Q: The target is primosomal replication protein N from Alteromonadaceae, possibly just one domain of it: MFENSLVIAGQIASQPVRKTSPAGIEHCYLVLEHSSEQLEAGLVRRVWCKIRVIASGQPITTQTNNLQLGMAIRVTGFIQRQEMASGVAQLVIHAKQIERLD

The starting nanobody, numbered sequentially along its chain, is: EVQLQASGGGLVQAGGSLRLSCAASGSDFGIESMAWYRQSPGKERELVAKSDALGNNYADSVKGRFTISNDAAKNTVDLQMNSLKPEDTAVYYCNADVILVDDDRFDEEDVWGQGTQVTVSS

Predicted complex (target, then binder):
């Protein structure tokens, strides 16, 4: 069994979408945009990326209740592959914790 | 699926104003960005204005004359075009980047509306 844990912070780059599955499980979907400067090999590297975030079920979906486009958050969770409608696979974060950064 | 409907084009005298409007509709979607593009005959489609989480961005040729604005509650984006010039004559297109939820999957799509003609006479 291998560890799978990711922490990333950024701004919410999409209107969150909330949907309840047929099984009655709540989900929240959003895109997080990250930018930073990281030290790598003694040099400053400018970093930018977008990543998909899914929050599924309680208690995590309660942490999503007031999230809006443009808010800064930190997401802790694990990554998984999800196949898009086009057939192309993408990585998503399944959130275990979401913290607002005011 | 998401559909975009644009309105507000037409014929106007140089120096005049027009307001374009674009509405996004659908189920289980969220907007990342909304933008206006334009295309004149014989030229490539160009970005006019874009609104996203980081703010608004404009082509140099329209700065100070055009204003993009959002209404997130209505999922609309408007383009207020003031001090219009003959070179602003083009077909204007609404564009949105959206997230979609379909069959438990989470996708991103680039969606385009129908063009609307803007003609500025001298």

A: Every structure and effect described here comes from computational prediction, not from measurement.

Q: The first variant makes F29M and I31L in the binder's CDR1. F29 only grazes target V17, while I31 rests against target Q15 and hydrogen bonds to it through its backbone. What happens?

A: Predicted affinity decreases sharply, and no reliable binding pose emerges. Both changes keep hydrophobic side chains, so the loop may depend on their exact shapes, though either change could be responsible. The starting design remains the incumbent.

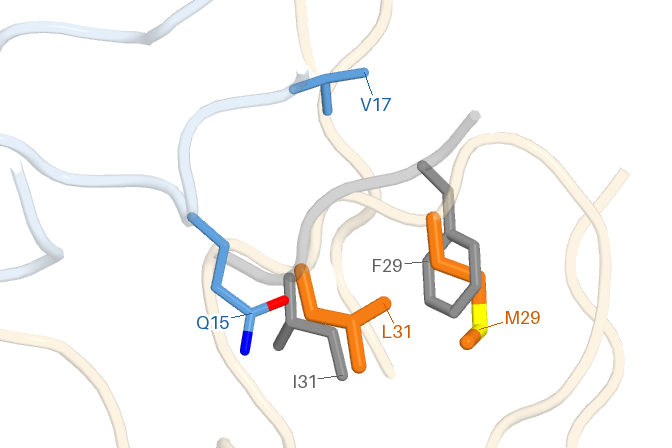
Binder changes I31L and F29M are overlaid on the earlier pose near target Q15 and V17, with old side chains gray, new ones orange and target residues blue. Only one of the repeated predictions is pictured each time, with dashes for its possible hydrogen bonds; some don't hold up in repeat predictions, and the text doesn't count them.

Q: What about D107E in CDR3? The aspartate lies against target M84 and hydrogen bonds to the backbone of target A85.

A: The modelled interaction is essentially unchanged, so the incumbent stays. Glutamate keeps both contacts and also leans on A85. This loop of the target seems to accommodate the longer acid without rewarding it.

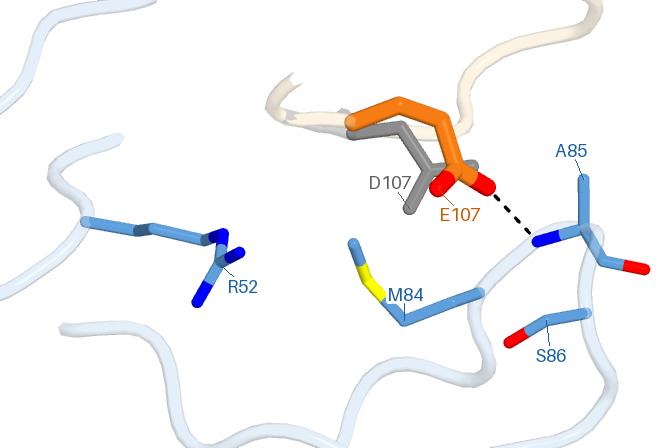
Binder change D107E is shown with target R52, M84, A85 and S86.

Q: How do D28E and E32F fare in CDR1? D28 lies along target K19 and forms a salt bridge with it, and E32 touches target S14.

A: The modelled interaction gets much weaker, and the pair is dropped. E28 keeps the salt bridge, and F32 spreads over target A13, S14, V31 and K50. Elsewhere, binder I99 trades target S14 and V17 for V31, and binder E108 loses its packing against target R52, although binder D104 and R105 gain contacts. The bulky ring may displace CDR3, but the two changes cannot be separated.

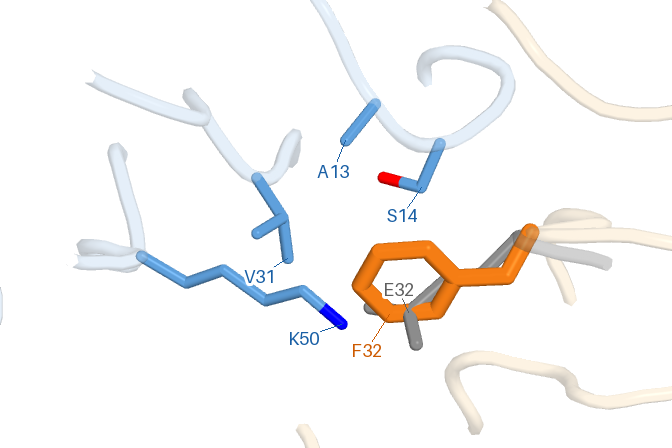
Binder change E32F is shown with target A13, S14, V31 and K50.

Q: Suppose the only change is G30S, where the CDR1 glycine just brushes target Q15 and V17.

A: Predicted affinity decreases steeply, with no dependable pose, so glycine stays. Its sparse contacts do not explain this. The loop may need a backbone shape that glycine adopts easily, or there may be no room for a side chain.

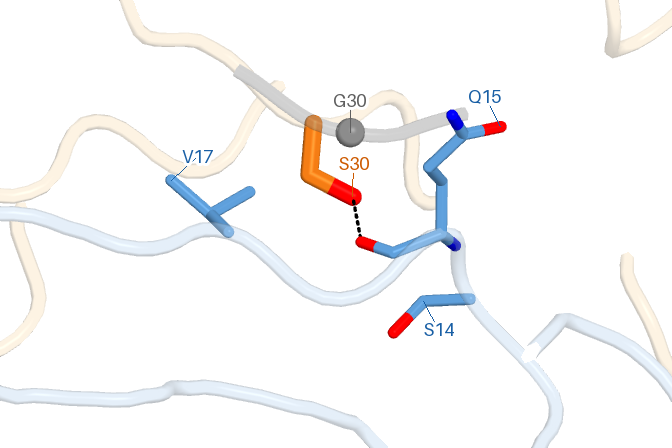
Binder change G30S is shown with target S14, Q15 and V17.

Q: Another variant pairs D28E with I99S. D28 is the partner of target K19, and I99 in CDR3 sits against target S14, V17 and Y29.

A: The modelled interaction becomes far weaker, the placement is uncertain, and neither change is kept. Small, polar serine would probably leave the hydrophobic surface around V17 poorly covered. However, D28E appears in both this loss and an earlier one, so it may contribute.

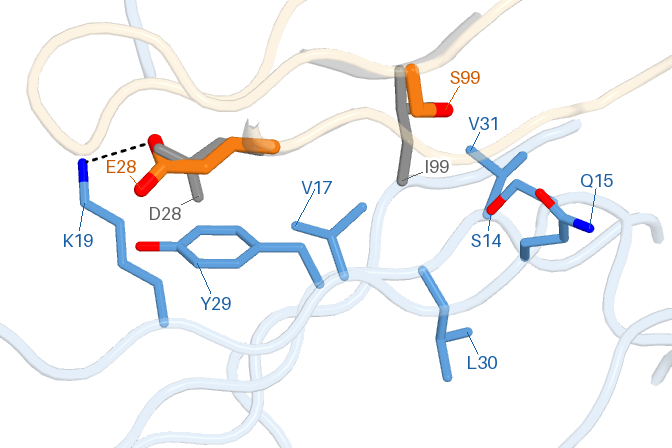
Binder changes I99S and D28E are shown with target residues including S14, V17, K19 and Y29.

Q: What if D28N, G30S and D107E come together? The original residues pair with target K19, skim target Q15 and V17, and contact target M84 and A85, respectively.

A: There is a large decrease in predicted affinity and no trustworthy pose, so the incumbent holds. G30S could account for it, having done the same alone, whereas D107E alone is neutral. Asparagine also removes the charge facing K19, at a cost that cannot be isolated.

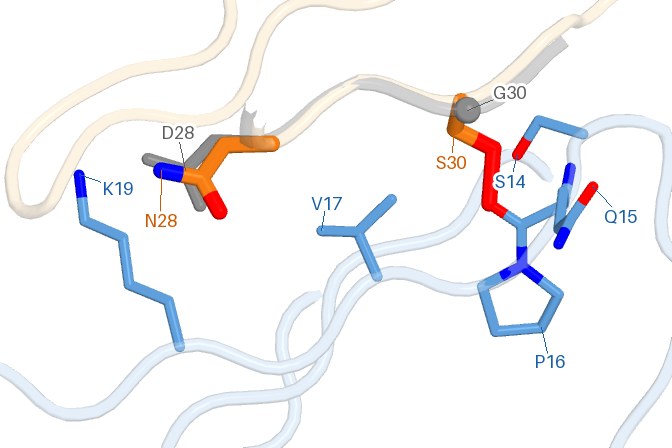
Binder changes D28N and G30S are shown with target S14, Q15, P16, V17 and K19.

Q: And I99N with V101Y in CDR3? Both original residues touch target V17 and Y29, and I99 also reaches target S14.

A: The modelled interaction gets much weaker, and the nanobody has no well-defined position. One compact hydrophobic residue turns polar and the other turns bulky, and either could spoil the fit against this part of the target's sheet. Both are discarded.

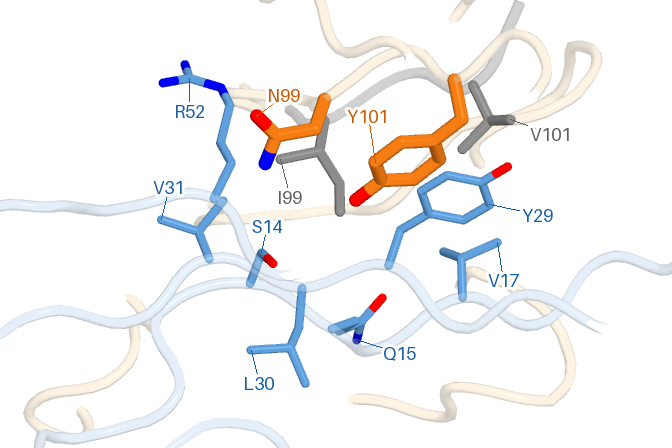
Binder changes I99N and V101Y are shown with target residues including S14, V17 and Y29.

Q: What does F106I do? This CDR3 phenylalanine lies on target Y29, R52 and I54, with a backbone hydrogen bond to target Q82.

A: Predicted affinity increases, and this variant becomes the incumbent. I106 still packs against Y29 and R52, lets go of I54, and now hydrogen bonds through its backbone to R52. Binder D104 gains a hydrogen bond to target Y29, and binder R105 settles against target M84. The smaller, branched side chain probably lets the surrounding loop seat better.

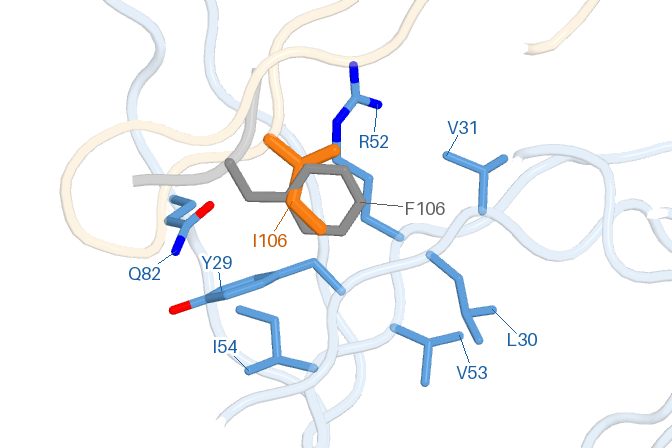
Binder change F106I is shown with target residues including Y29, R52, I54 and Q82.

Q: On that background, what about D28Y and R105Y? D28 pairs with target K19, while R105 in CDR3 touches target M84 and hydrogen bonds to the backbone of target E83.

A: A large decrease in predicted affinity follows, with no credible pose, and the incumbent is retained. Tyrosine cannot form the salt bridge at 28, and its rigid ring may not mimic arginine's flexible reach at 105. Either could matter.

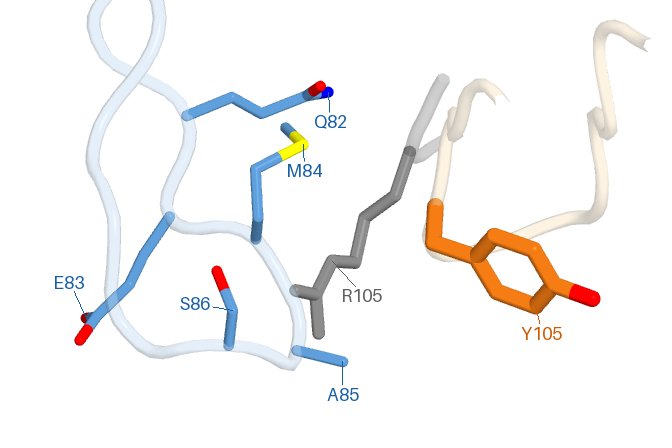
Binder change R105Y is overlaid on the earlier pose beside target Q82, E83, M84, A85 and S86.

Q: Take I99F with D104A in CDR3. I99 now contacts target S14 and V17. D104 touches and hydrogen bonds to target Y29, and its backbone bonds to target Q82.

A: The modelled interaction is far weaker, and the binding arrangement is unresolved, so neither change survives. Phenylalanine may be too large for the space isoleucine fills. Alanine also gives up aspartate's hydrogen bonding, but this pair cannot show whether that matters.

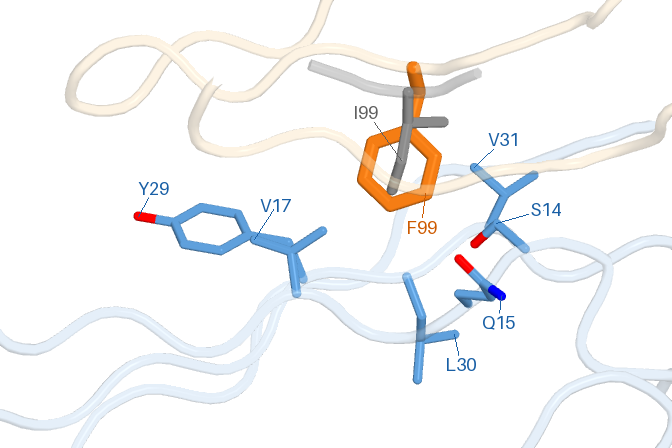
Binder change I99F is shown with target residues including S14, V17 and Y29.

Q: How about E32M in CDR1 with L54R in CDR2? In the incumbent, E32 touches target S14 and forms a salt bridge with target K50, and L54 hardly reaches target Q11.

A: The modelled interaction gets stronger, and both changes join the incumbent. M32 gives up the salt bridge but lies across target A13, S14 and V31, while R54 forms a new one with target E33. Flexible methionine may suit this largely nonpolar patch better than the earlier phenylalanine, and arginine supplies a complementary charge. How they share the gain is unknown.

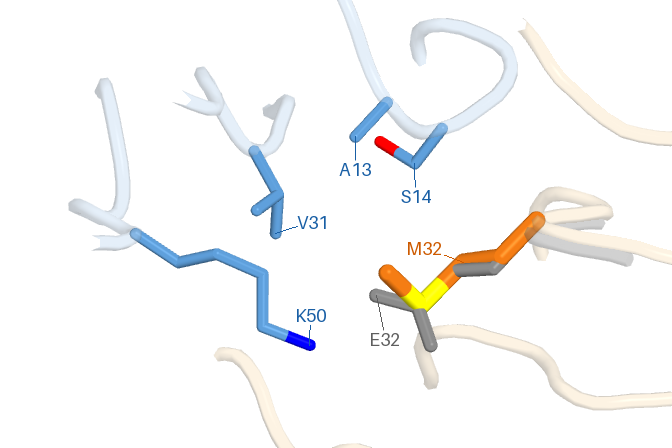
Binder change E32M is shown with target A13, S14, V31 and K50.

Q: What happens with V101F alone? The CDR3 valine currently nestles against target V17, K19 and Y29.

A: Predicted affinity decreases greatly, and no convincing pose remains, so valine is kept. Phenylalanine is also hydrophobic, which points to size or shape as the problem. The earlier variant containing V101Y fits that reading.

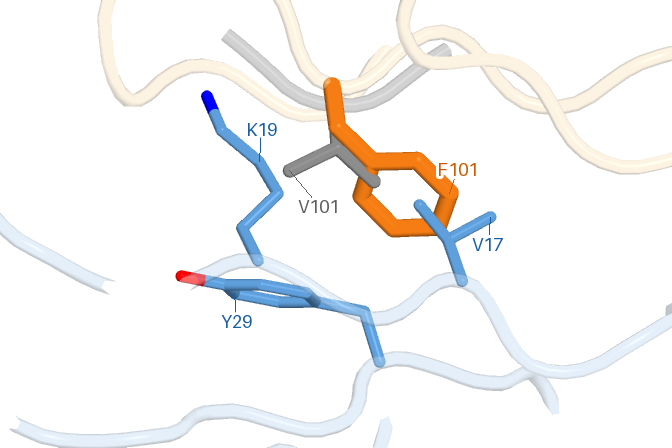
Binder change V101F is overlaid on the earlier pose among target V17, K19 and Y29.

Q: Consider I106Y, D107Y and E108W in CDR3. I106 packs against target Y29 and R52, with backbone bonds to target R52 and Q82. D107 touches target M84, and E108 forms salt bridges with target K50 and R52.

A: The modelled interaction gets far weaker, with no settled pose, and the incumbent stands. Tryptophan removes the acid facing two positive residues, and tyrosine restores a ring at 106, where isoleucine did better than phenylalanine. Both are plausible causes, but no single change can be blamed.

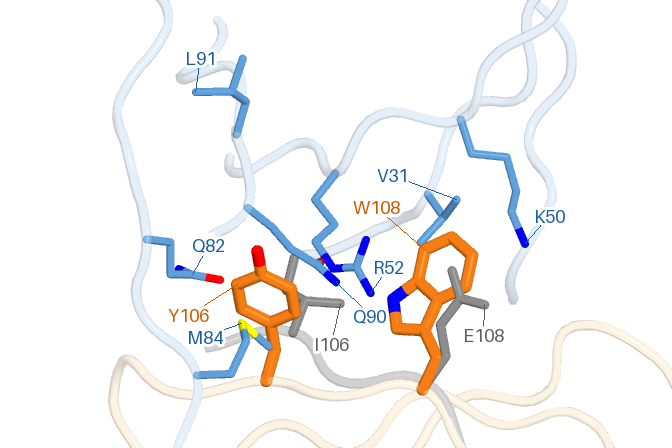
Binder changes I106Y and E108W are overlaid on the earlier pose near target residues including K50, R52, Q82 and M84.

Q: What of N56L in CDR2, with D104G and D107Y in CDR3? N56 has no consistent target contact, D104 engages target Y29 and Q82, and D107 rests on target M84.

A: Predicted affinity increases, making this the incumbent. L56 likewise has no stable contact. G104 loses target Y29 but keeps the backbone bond to Q82, and Y107 lies against M84 and hydrogen bonds to the backbone of target A85. Glycine may ease the turn, and the ring may cover methionine well, though neither is isolated. Evidently aspartate at 104 is dispensable here, and tyrosine at 107 is not harmful in every setting.

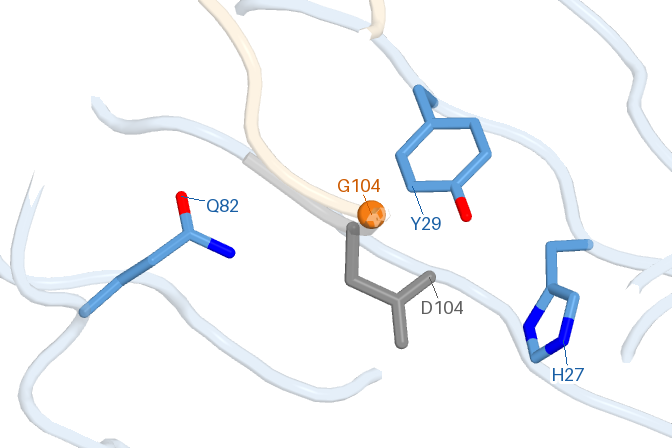
Binder change D104G is shown with target H27, Y29 and Q82.

Q: And I31T, I106F and Y107L together? I31 packs against target Q15 and bonds to it through its backbone, I106 contacts target Y29 and R52, and Y107 engages target M84 and A85.

A: The modelled interaction gets weaker, so the changes are set aside. F106 touches more of the target, adding L30, V53, I54 and a backbone bond to Q82. But T31 retains only the backbone-to-backbone bond with Q15, and L107 keeps M84 while losing A85. Binder N75 also loses its bond to target Q15, and binder E108 its salt bridge with target K50. These scattered losses may outweigh the ring's wider coverage.

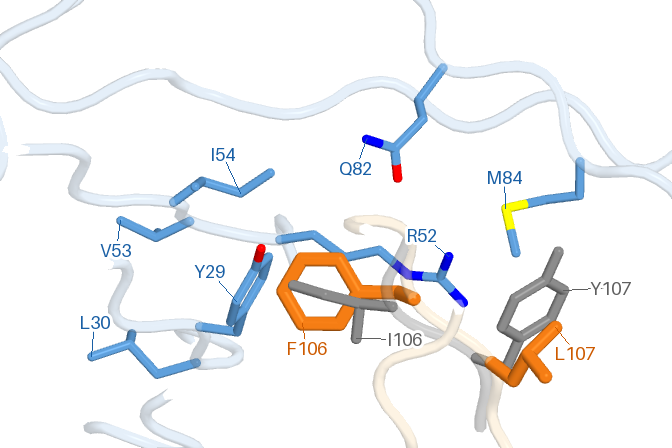
Binder changes I106F and Y107L are shown with target residues including Y29, R52, I54, Q82 and M84.

Q: What about binder changes F29Y, G30N and V101R? F29 grazes target V17, G30 skims target Q15 and V17, and V101 sits against target V17, K19 and Y29.

A: Predicted affinity decreases drastically, no reliable pose is found, and the incumbent stays. Two of these positions have already proved sensitive to single changes. Arginine would also bring bulk and positive charge beside K19, though the individual effects are unknown.

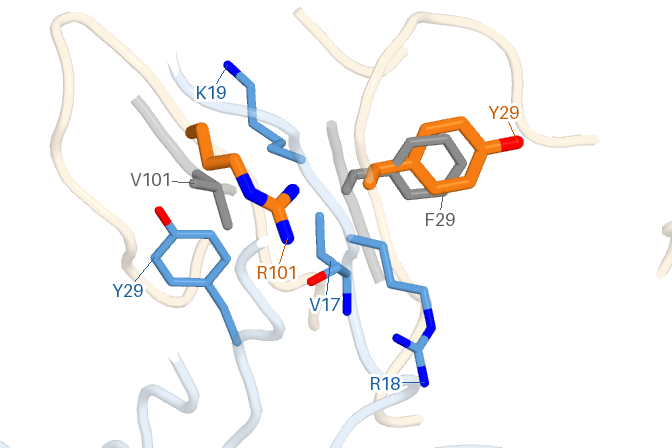
Binder changes V101R and F29Y are overlaid on the earlier pose near target V17, R18, K19 and Y29.

Q: Which design is best overall?

A: The incumbent carrying E32M, L54R, N56L, D104G, F106I and D107Y has a confidently modelled interface and far higher predicted affinity than the start. Its sequence is: EVQLQASGGGLVQAGGSLRLSCAASGSDFGIMSMAWYRQSPGKERELVAKSDARGLNYADSVKGRFTISNDAAKNTVDLQMNSLKPEDTAVYYCNADVILVDDGRIYEEDVWGQGTQVTVSS

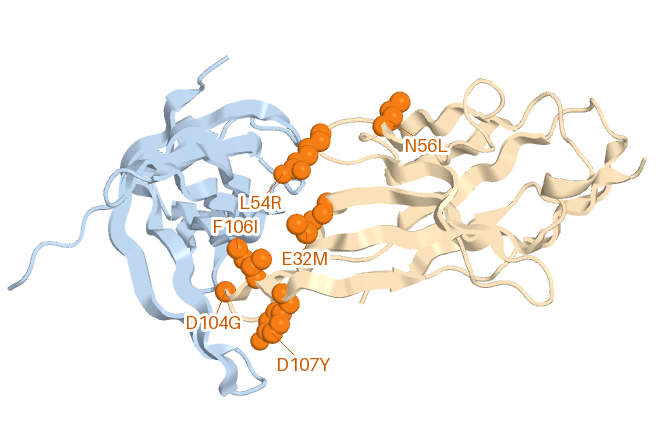
The final complex shows the target in pale blue and the binder in pale orange, with side chains that differ from the start as orange spheres.

Q: What does this target want from a binder?

A: The predictions favor compact hydrophobic residues against the target's sheet: binder I99 and V101 around target V17, and binder I106 against target Y29 and R52. In CDR1 they favor glycine at 30, with I31 holding target Q15 alongside framework N75.

Complementary charges flank this core, with binder D28 facing target K19, binder R54 facing target E33, and binder E108 facing target K50. The best design also lays flexible M32 over target A13, S14 and V31, while its G104, R105 and Y107 follow the target from Q82 to A85, using hydrogen bonds that involve the backbone and packing against M84. Support for these individual choices is less direct, since it rests on modelled contacts and combined changes.

The clearest things to avoid are a side chain at binder position 30 and an aromatic ring at 101 or 106. Polar or bulky replacements at 99, and removal of the acids at 28 or 108, also look risky, though they appear only in combinations. Throughout, the predictions favor a side chain that fits over one that simply touches more of the target.